# Nanobody variants against UPF0102 protein Dole_2298

Target, Dole_2298 from Desulfosudis oleivorans: MLNQRQQYGRQGEQAAERFLKKEGYTIVCRNYRTPVGEIDIIAKDKTTLAFVEVKARRTESYGSPRLSITKDKQRKITRAALWYLKDTGQAGARARFDVVIVQGRDNSVELIRNAFDANLAAS

Starting nanobody (VHH): QLQLVESGGGLVQAGGSMRLSCAASGFSVFNLVGWHRQAPGKQRELVAKILLTMITYDDSVKGRFTISRDNTKNTVYLQMNSLKVEDTAVYYCAAEDRLGDSGKVYWGQGTQVTVSS

Predicted starting complex, target first:
Amino acid sequence: MLNQRQQYGRQGEQAAERFLKKEGYTIVCRNYRTPVGEIDIIAKDKTTLAFVEVKARRTESYGSPRLSITKDKQRKITRAALWYLKDTGQAGARARFDVVIVQGRDNSVELIRNAFDANLAAS
Amino acid sequence: QLQLVESGGGLVQAGGSMRLSCAASGFSVFNLVGWHRQAPGKQRELVAKILLTMITYDDSVKGRFTISRDNTKNTVYLQMNSLKVEDTAVYYCAAEDRLGDSGKVYWGQGTQVTVSS
Repeated sequence: MLNQRQQYGRQGEQAAERFLKKEGYTIVCRNYRTPVGEIDIIAKDKTTLAFVEVKARRTESYGSPRLSITKDKQRKITRAALWYLKDTGQAGARARFDVVIVQGRDNSVELIRNAFDANLAAS
Repeated sequence: QLQLVESGGGLVQAGGSMRLSCAASGFSVFNLVGWHRQAPGKQRELVAKILLTMITYDDSVKGRFTISRDNTKNTVYLQMNSLKVEDTAVYYCAAEDRLGDSGKVYWGQGTQVTVSS
């Protein structure tokens, strides 16, 4: 049985998935894990692959939202996306990184398309 | 070990165009390749970067510069149009060694671009 924190995280990801489907995305994969990083949701928005990070926002963070993804997290997500694209033979696919923010209290959802650029190192 | 060779720099009048090239044996579409520039007395700044089909531009060059890659020649290009005097800088190609390595960044020696008024 999942502990309370794990249950909360899965509820947020389920809410994000429902919202993405409502927005016309097709879900390709959930919780994609690699030795170099992981991606919460891989989806297609028409012909574009969206690598989606799901973030929970607590009500106490209204004045200072953590909307941006840290550089380290961006690197891990980018590496996992490369792994996916190489593994599936989709090096030519259009791709982007999206963020979904789920409010814990009412499960409202905000989608930020193109939330960050591909990032591997200091370059 | 990647060895980067830049070419294409020089003198050009404002409003003109120029194309920079960055070639290396051992490039892969999975290497993140970027162009950076450094004007005298300024910090080095990212101009554009490319990874597979994912491209990023600095806002100051968006719409004027185009980064692209020719996989058959292992070369990344920077097409610079509508050049301005403030684009004058040494332009550096950088490539990040990808998956499984240290994340080491390789730099070229740089090529001077001078835009005259």

Numbering is sequential along each chain and follows no antibody scheme. All structures are computed models, and all binding outcomes are predicted from them rather than measured.

The site spans a target helix from R75 to K86, a loop and strand from A91 to F97, and a loop near the C-terminus, D117 to A121. The starting binder lays CDR2 across all three, while its CDR1 and CDR3 approach the helix and the C-terminal loop.

## Step 1: positions 32 and 96

Under L to V at position 32 and E to S at position 96, the interface is predicted to weaken. In the starting design, both binder residues lie against target L120, and E96 also touches target A121 and hydrogen-bonds to its backbone. Shorter side chains may fall short of this loop, though the variant has no reliable model to confirm it. The starting design stays.

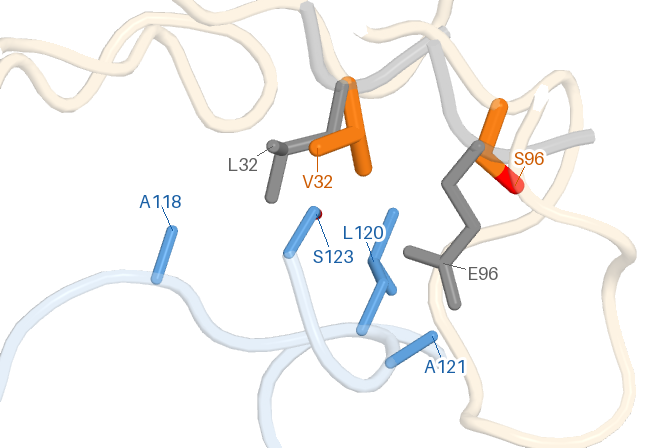
Substitutions E to S at 96 and L to V at 32, overlaid on the earlier pose, with old side chains gray, new ones orange, and target A118, L120, A121 and S123 blue. The close-ups each come from a single predicted structure, whose polar contacts are dashed; a bond that most other predictions lack is treated as absent in the text.

## Step 2: positions 32 and 52

Carrying L to V at position 32 and L to S at position 52, the binder is impaired in predicted binding relative to the start. Binder L52 covers a hydrophobic patch of target L82, L85 and A91, which a small, polar serine probably suits poorly. The variant cannot be placed confidently, and neither substitution is kept.

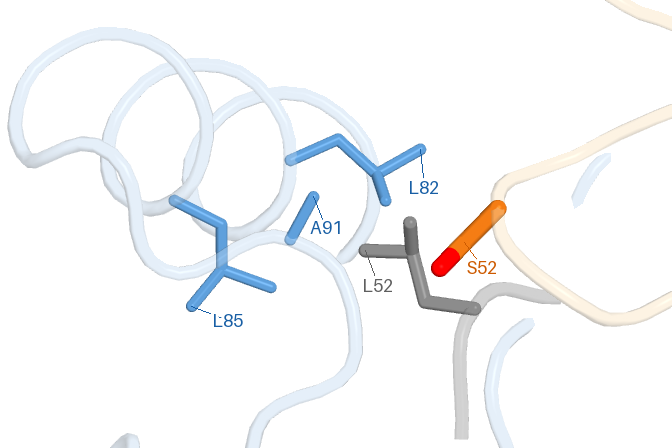
L to S at position 52, beside target L82, L85 and A91.

## Step 3: positions 98 and 100

It would seem that R to M at position 98 and G to S at position 100 leave predicted affinity far higher. Binder R98 holds a positive charge near target K86, also positive. Methionine instead rests on target T78 and L82, and its backbone hydrogen-bonds to target R79. Binder S100 adds a backbone hydrogen bond to R79, where glycine has no lasting contact.

Elsewhere, binder F30 gains target L82 and binder L32 gains target A118 and N119, while binder E96 stops pressing on A121. Trading repulsion for hydrophobic contact plausibly seats CDR3 on the helix, though neither substitution is tested alone. Both are carried forward.

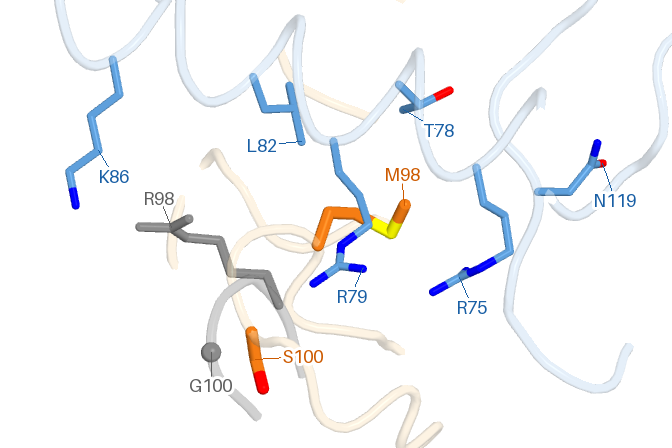
R to M at 98 and G to S at 100, with target R75, T78, R79, L82, K86 and N119.

## Step 4: positions 53 and 98

Following T to S at position 53 and M to I at position 98, the target is expected to be bound far worse than by the best design so far. Binder S53 keeps the hydrogen bond to the backbone of target A93 but loses G92. Binder I98 retains its backbone bond and target L82, shifting from T78 to R79. Binder K49 also loses a hydrogen bond to target N119, and binder V105 leaves L120, so branched isoleucine may disturb the wider fit. Both substitutions are dropped.

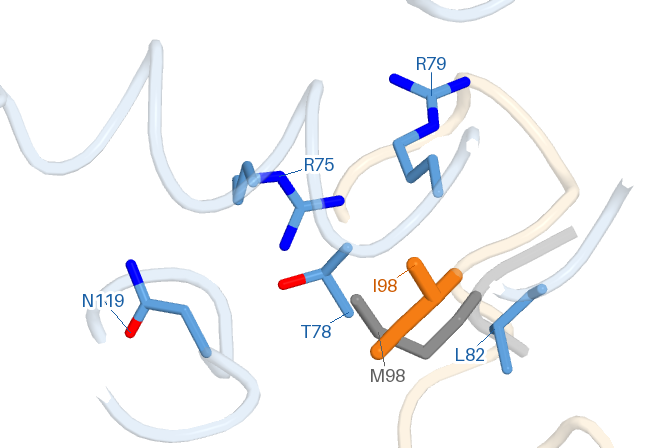
M to I at position 98, with target R75, T78, R79, L82 and N119.

## Step 5: positions 32 and 101

Computed for L to V at position 32 and D to T at position 101: much weaker binding. Binder L32 spans target A118, N119 and L120, whereas valine reaches only L120. Binder D101 forms a salt bridge with target R79, which neutral threonine only grazes. Lost reach and lost charge pairing probably both contribute, and the step 3 design stays.

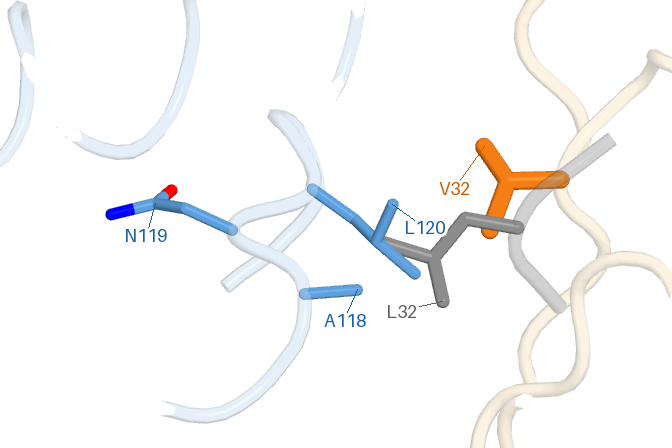
L to V at position 32, beside target A118, N119 and L120.

## Step 6: positions 52 and 98

Under L to H at position 52 and M to D at position 98, the modelled interface becomes far weaker. No dependable pose emerges. Both outgoing binder residues lean on target L82, so polar histidine and charged aspartate would likely shed water there with little in return. Neither is kept.

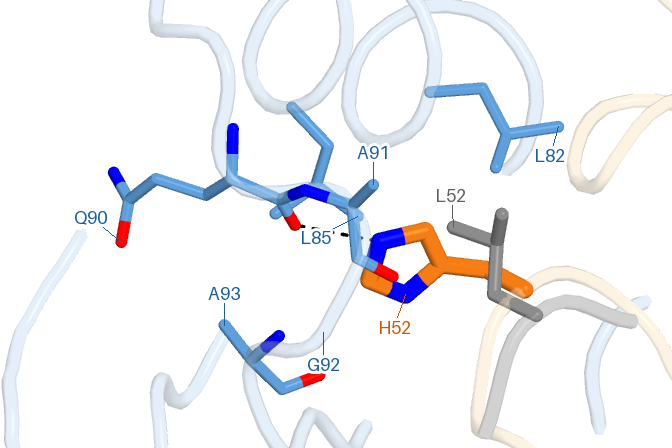
L to H at position 52, with target L82, L85 and Q90 to A93.

## Step 7: positions 94 and 100

Carrying A to F at position 94 and S to E at position 100, the binder is greatly impaired in predicted binding. Binder E100 loses serine's backbone hydrogen bond to target R79 and, despite its complementary charge, only brushes R75 and R79. Binder A94 scarcely meets target L120, and phenylalanine finds no stable contact. Its bulk may distort the nanobody, whose L32 and K49 both lose target N119. The step 3 design stays.

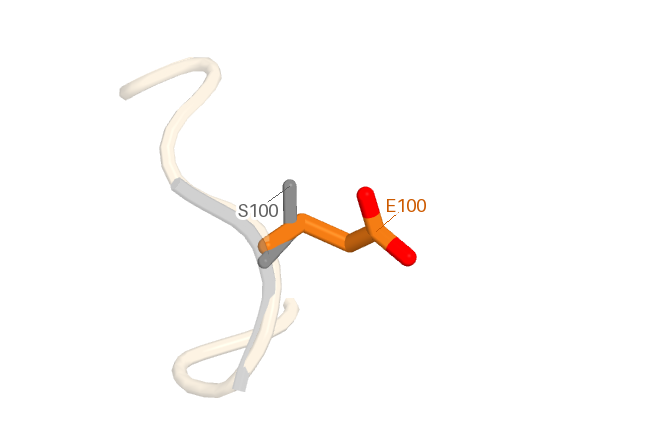
S to E at position 100, with no target residue near enough to draw.

## Step 8: positions 52 and 98

L to V at position 52 and M to L at position 98 would seem to leave computed affinity higher. Binder V52 keeps target L85 and A91 but gives up L82. Binder L98 keeps target L82 and the backbone bond to R79 but gives up T78. Both positions remain hydrophobic, although the contacts do not explain the gain. This becomes the best design so far.

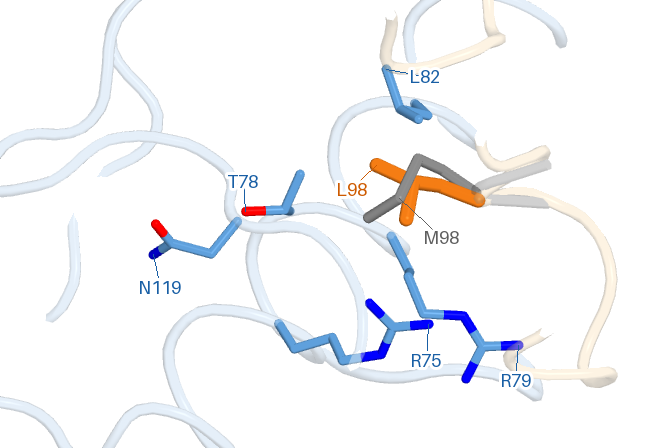
M to L at position 98, with target R75, T78, R79, L82 and N119.

## Step 9: positions 32, 52 and 99

Following L to H at position 32, V to Y at position 52 and L to E at position 99, the target is predicted to be bound far worse. The variant has no trustworthy placement. It replaces aliphatic side chains at the target's C-terminal loop, at L85 and A91, and at L82 respectively, and those surfaces may not accept the added bulk and polarity. All three are dropped.

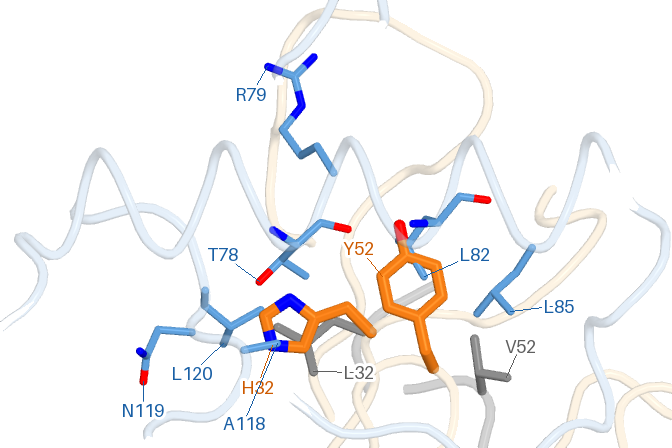
V to Y at 52 and L to H at 32, overlaid on the earlier pose near target L82, L85 and A118 to L120.

## Step 10: positions 53, 54 and 101

Computed for T to E at position 53, M to V at position 54 and D to Y at position 101: much weaker binding. Beforehand, binder T53 sits on target G92 and A93, and binder M54 reaches target A95 and F97. The new pose is uncertain, but glutamate may crowd the loop, valine may miss the strand, and tyrosine cannot reproduce the salt bridge to target R79. The step 8 design stays.

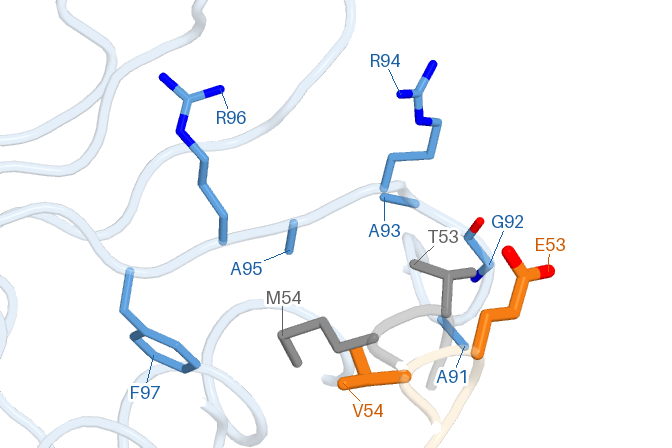
T to E at 53 and M to V at 54, along target A91 to F97.

## Step 11: positions 30, 31 and 98

Under F to Y at position 30, N to S at position 31 and L to M at position 98, the interface is predicted to strengthen. Binder Y30 keeps the ring's contacts with target L82 and K86 and extends to A91, while binder V52 shifts from A91 to L82. Position 31 makes no persistent contact either way. Binder M98 stays on target L82 without leucine's backbone bond to R79. Tyrosine's longer reach is a plausible but unisolated cause. All three are carried forward.

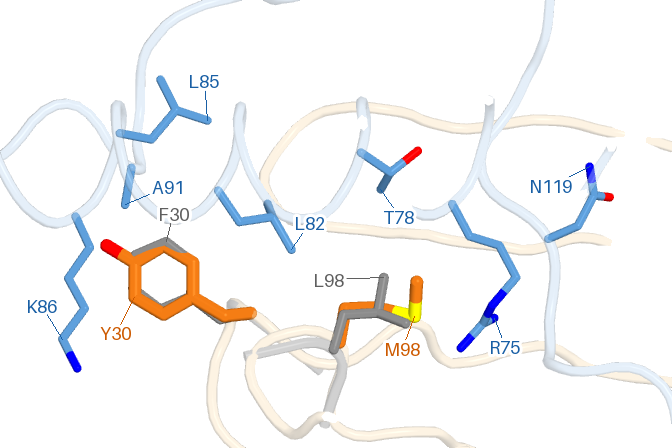
F to Y at 30 and L to M at 98, with target residues including T78, L82, L85, K86 and A91.

## Step 12: positions 52, 55 and 56

Carrying V to L at position 52, I to E at position 55 and T to S at position 56, the binder is about unchanged in predicted binding. Binder L52 holds target L82 and exchanges L85 for A91, binder S56 touches target D117 as threonine does, and position 55 stays clear of the interface. These look like even trades, and the step 11 design stays.

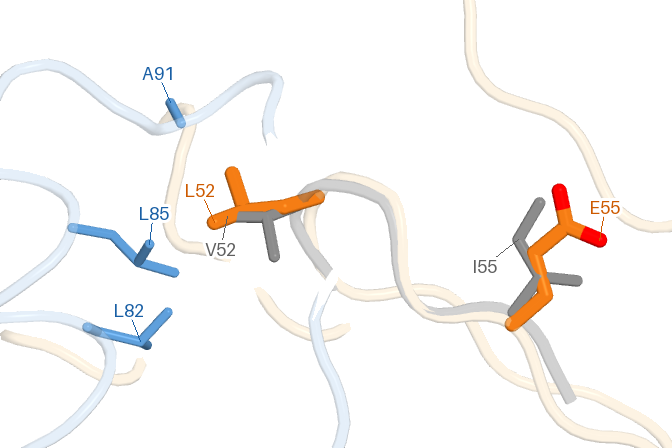
V to L at 52 and I to E at 55, with target L82, L85 and A91.

## Step 13: positions 30, 95 and 103

It would seem that Y to L at position 30, A to D at position 95 and G to D at position 103 leave modelled affinity far lower. No convincing complex results. Leucine removes the ring lying on target L82, K86 and A91. Binder A95 and G103 hardly touch the target, so any harm from the aspartates may come through the shape of CDR3. None is kept.

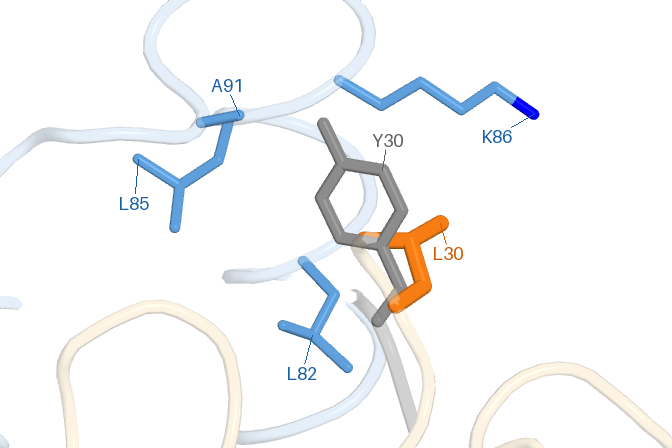
Y to L at position 30, beside target L82, L85, K86 and A91.

## Step 14: positions 99 and 103

Following L to Y at position 99 and G to S at position 103, the target is expected to be bound far worse. Binder L99 lies across target L82, W83 and K86. Tyrosine loses L82, as do binder Y30 and V52, and binder E96 loses a salt bridge with target R75. Position 103 remains peripheral. The larger ring may lever the binder off L82, though losing glycine's flexibility could also matter. Both are dropped.

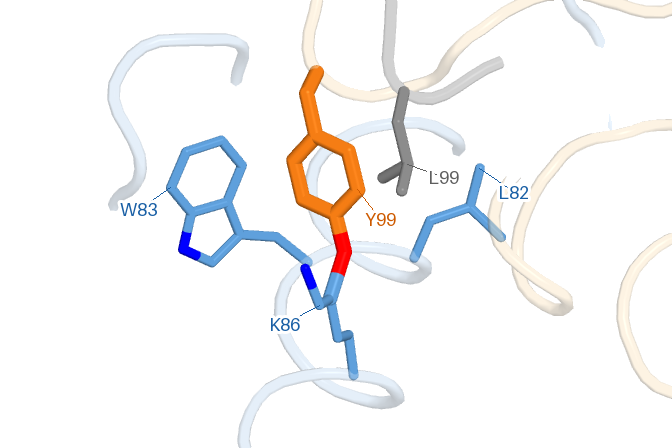
L to Y at position 99, beside target L82, W83 and K86.

## Step 15: positions 29, 98 and 105

Computed for V to P at position 29, M to L at position 98 and V to T at position 105: weaker binding. Binder P29 settles onto target A91, and binder L98 adds target L120 and a backbone bond to R79. However, binder T105 loses valine's hold on target L120 and A121, and binder L32 and K49 lose contacts with target A118. Loosening the C-terminal loop appears to outweigh the gains. The step 11 design stays.

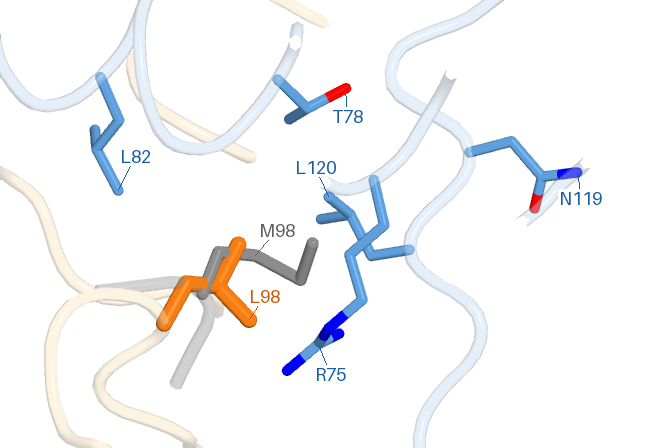
M to L at position 98, with target R75, T78, L82, N119 and L120.

## Step 16: positions 51, 56 and 103

Under L to D at position 51, T to S at position 56 and G to L at position 103, the predicted interface becomes far weaker. The pose is unresolved, but aspartate would put a charge where binder L51 meets target L82. Since S56 is tolerated in step 12, positions 51 and 103 are the likelier causes. None is kept.

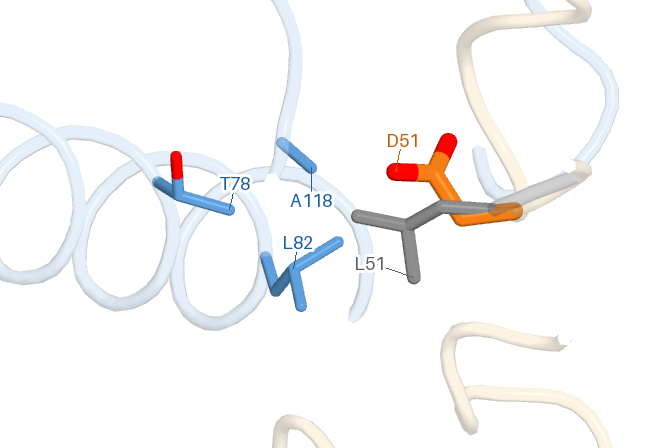
L to D at position 51, overlaid on the earlier pose beside target T78, L82 and A118.

## Step 17: positions 32 and 105

Carrying L to I at position 32 and V to A at position 105, the binder is impaired in computed binding. Binder I32 preserves leucine's contacts with target A118, N119 and L120, but binder A105 no longer reaches target L120 and A121. That points to position 105, without ruling out a cost from isoleucine's shape. Both are dropped.

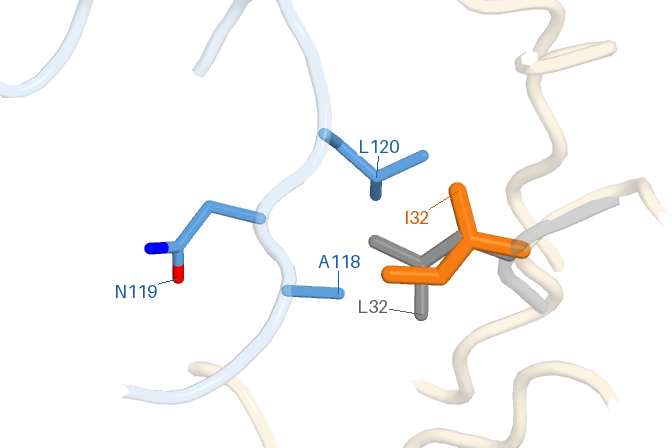
L to I at position 32, beside target A118, N119 and L120.

## The best design and what the target wants

The step 11 design is best overall, with far stronger predicted binding than the start. Its net substitutions are F to Y at 30, N to S at 31, L to V at 52, R to M at 98 and G to S at 100.

Final sequence: QLQLVESGGGLVQAGGSMRLSCAASGFSVYSLVGWHRQAPGKQRELVAKILVTMITYDDSVKGRFTISRDNTKNTVYLQMNSLKVEDTAVYYCAAEDMLSDSGKVYWGQGTQVTVSS

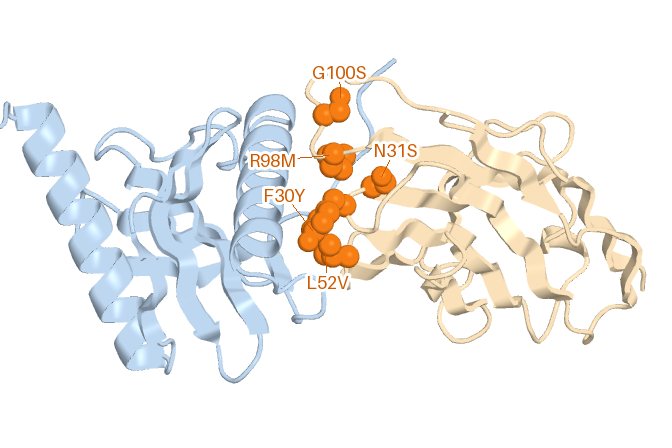
The final complex, with the target pale blue, the binder pale orange and side chains differing from the start as orange spheres.

The predictions favor hydrophobic cover around target L82: an aromatic ring at binder position 30, leucine at 51 and 99, valine or leucine at 52, and methionine or leucine at 98. Alongside, acidic binder E96 and D101 pair with target R75 and R79.

At the target's C-terminal loop, they favor binder L32 and V105 against L120, with binder K49 hydrogen-bonding to A118 and N119. Binder T53 bonds to the backbone of target A93, and the long side chain of binder M54 reaches target A95 and F97.

They disfavor charged or polar groups on the L82 patch, shorter side chains at binder positions 32 and 105, and loss of the acid at 101. Because every variant combines substitutions, each single-position preference remains an inference.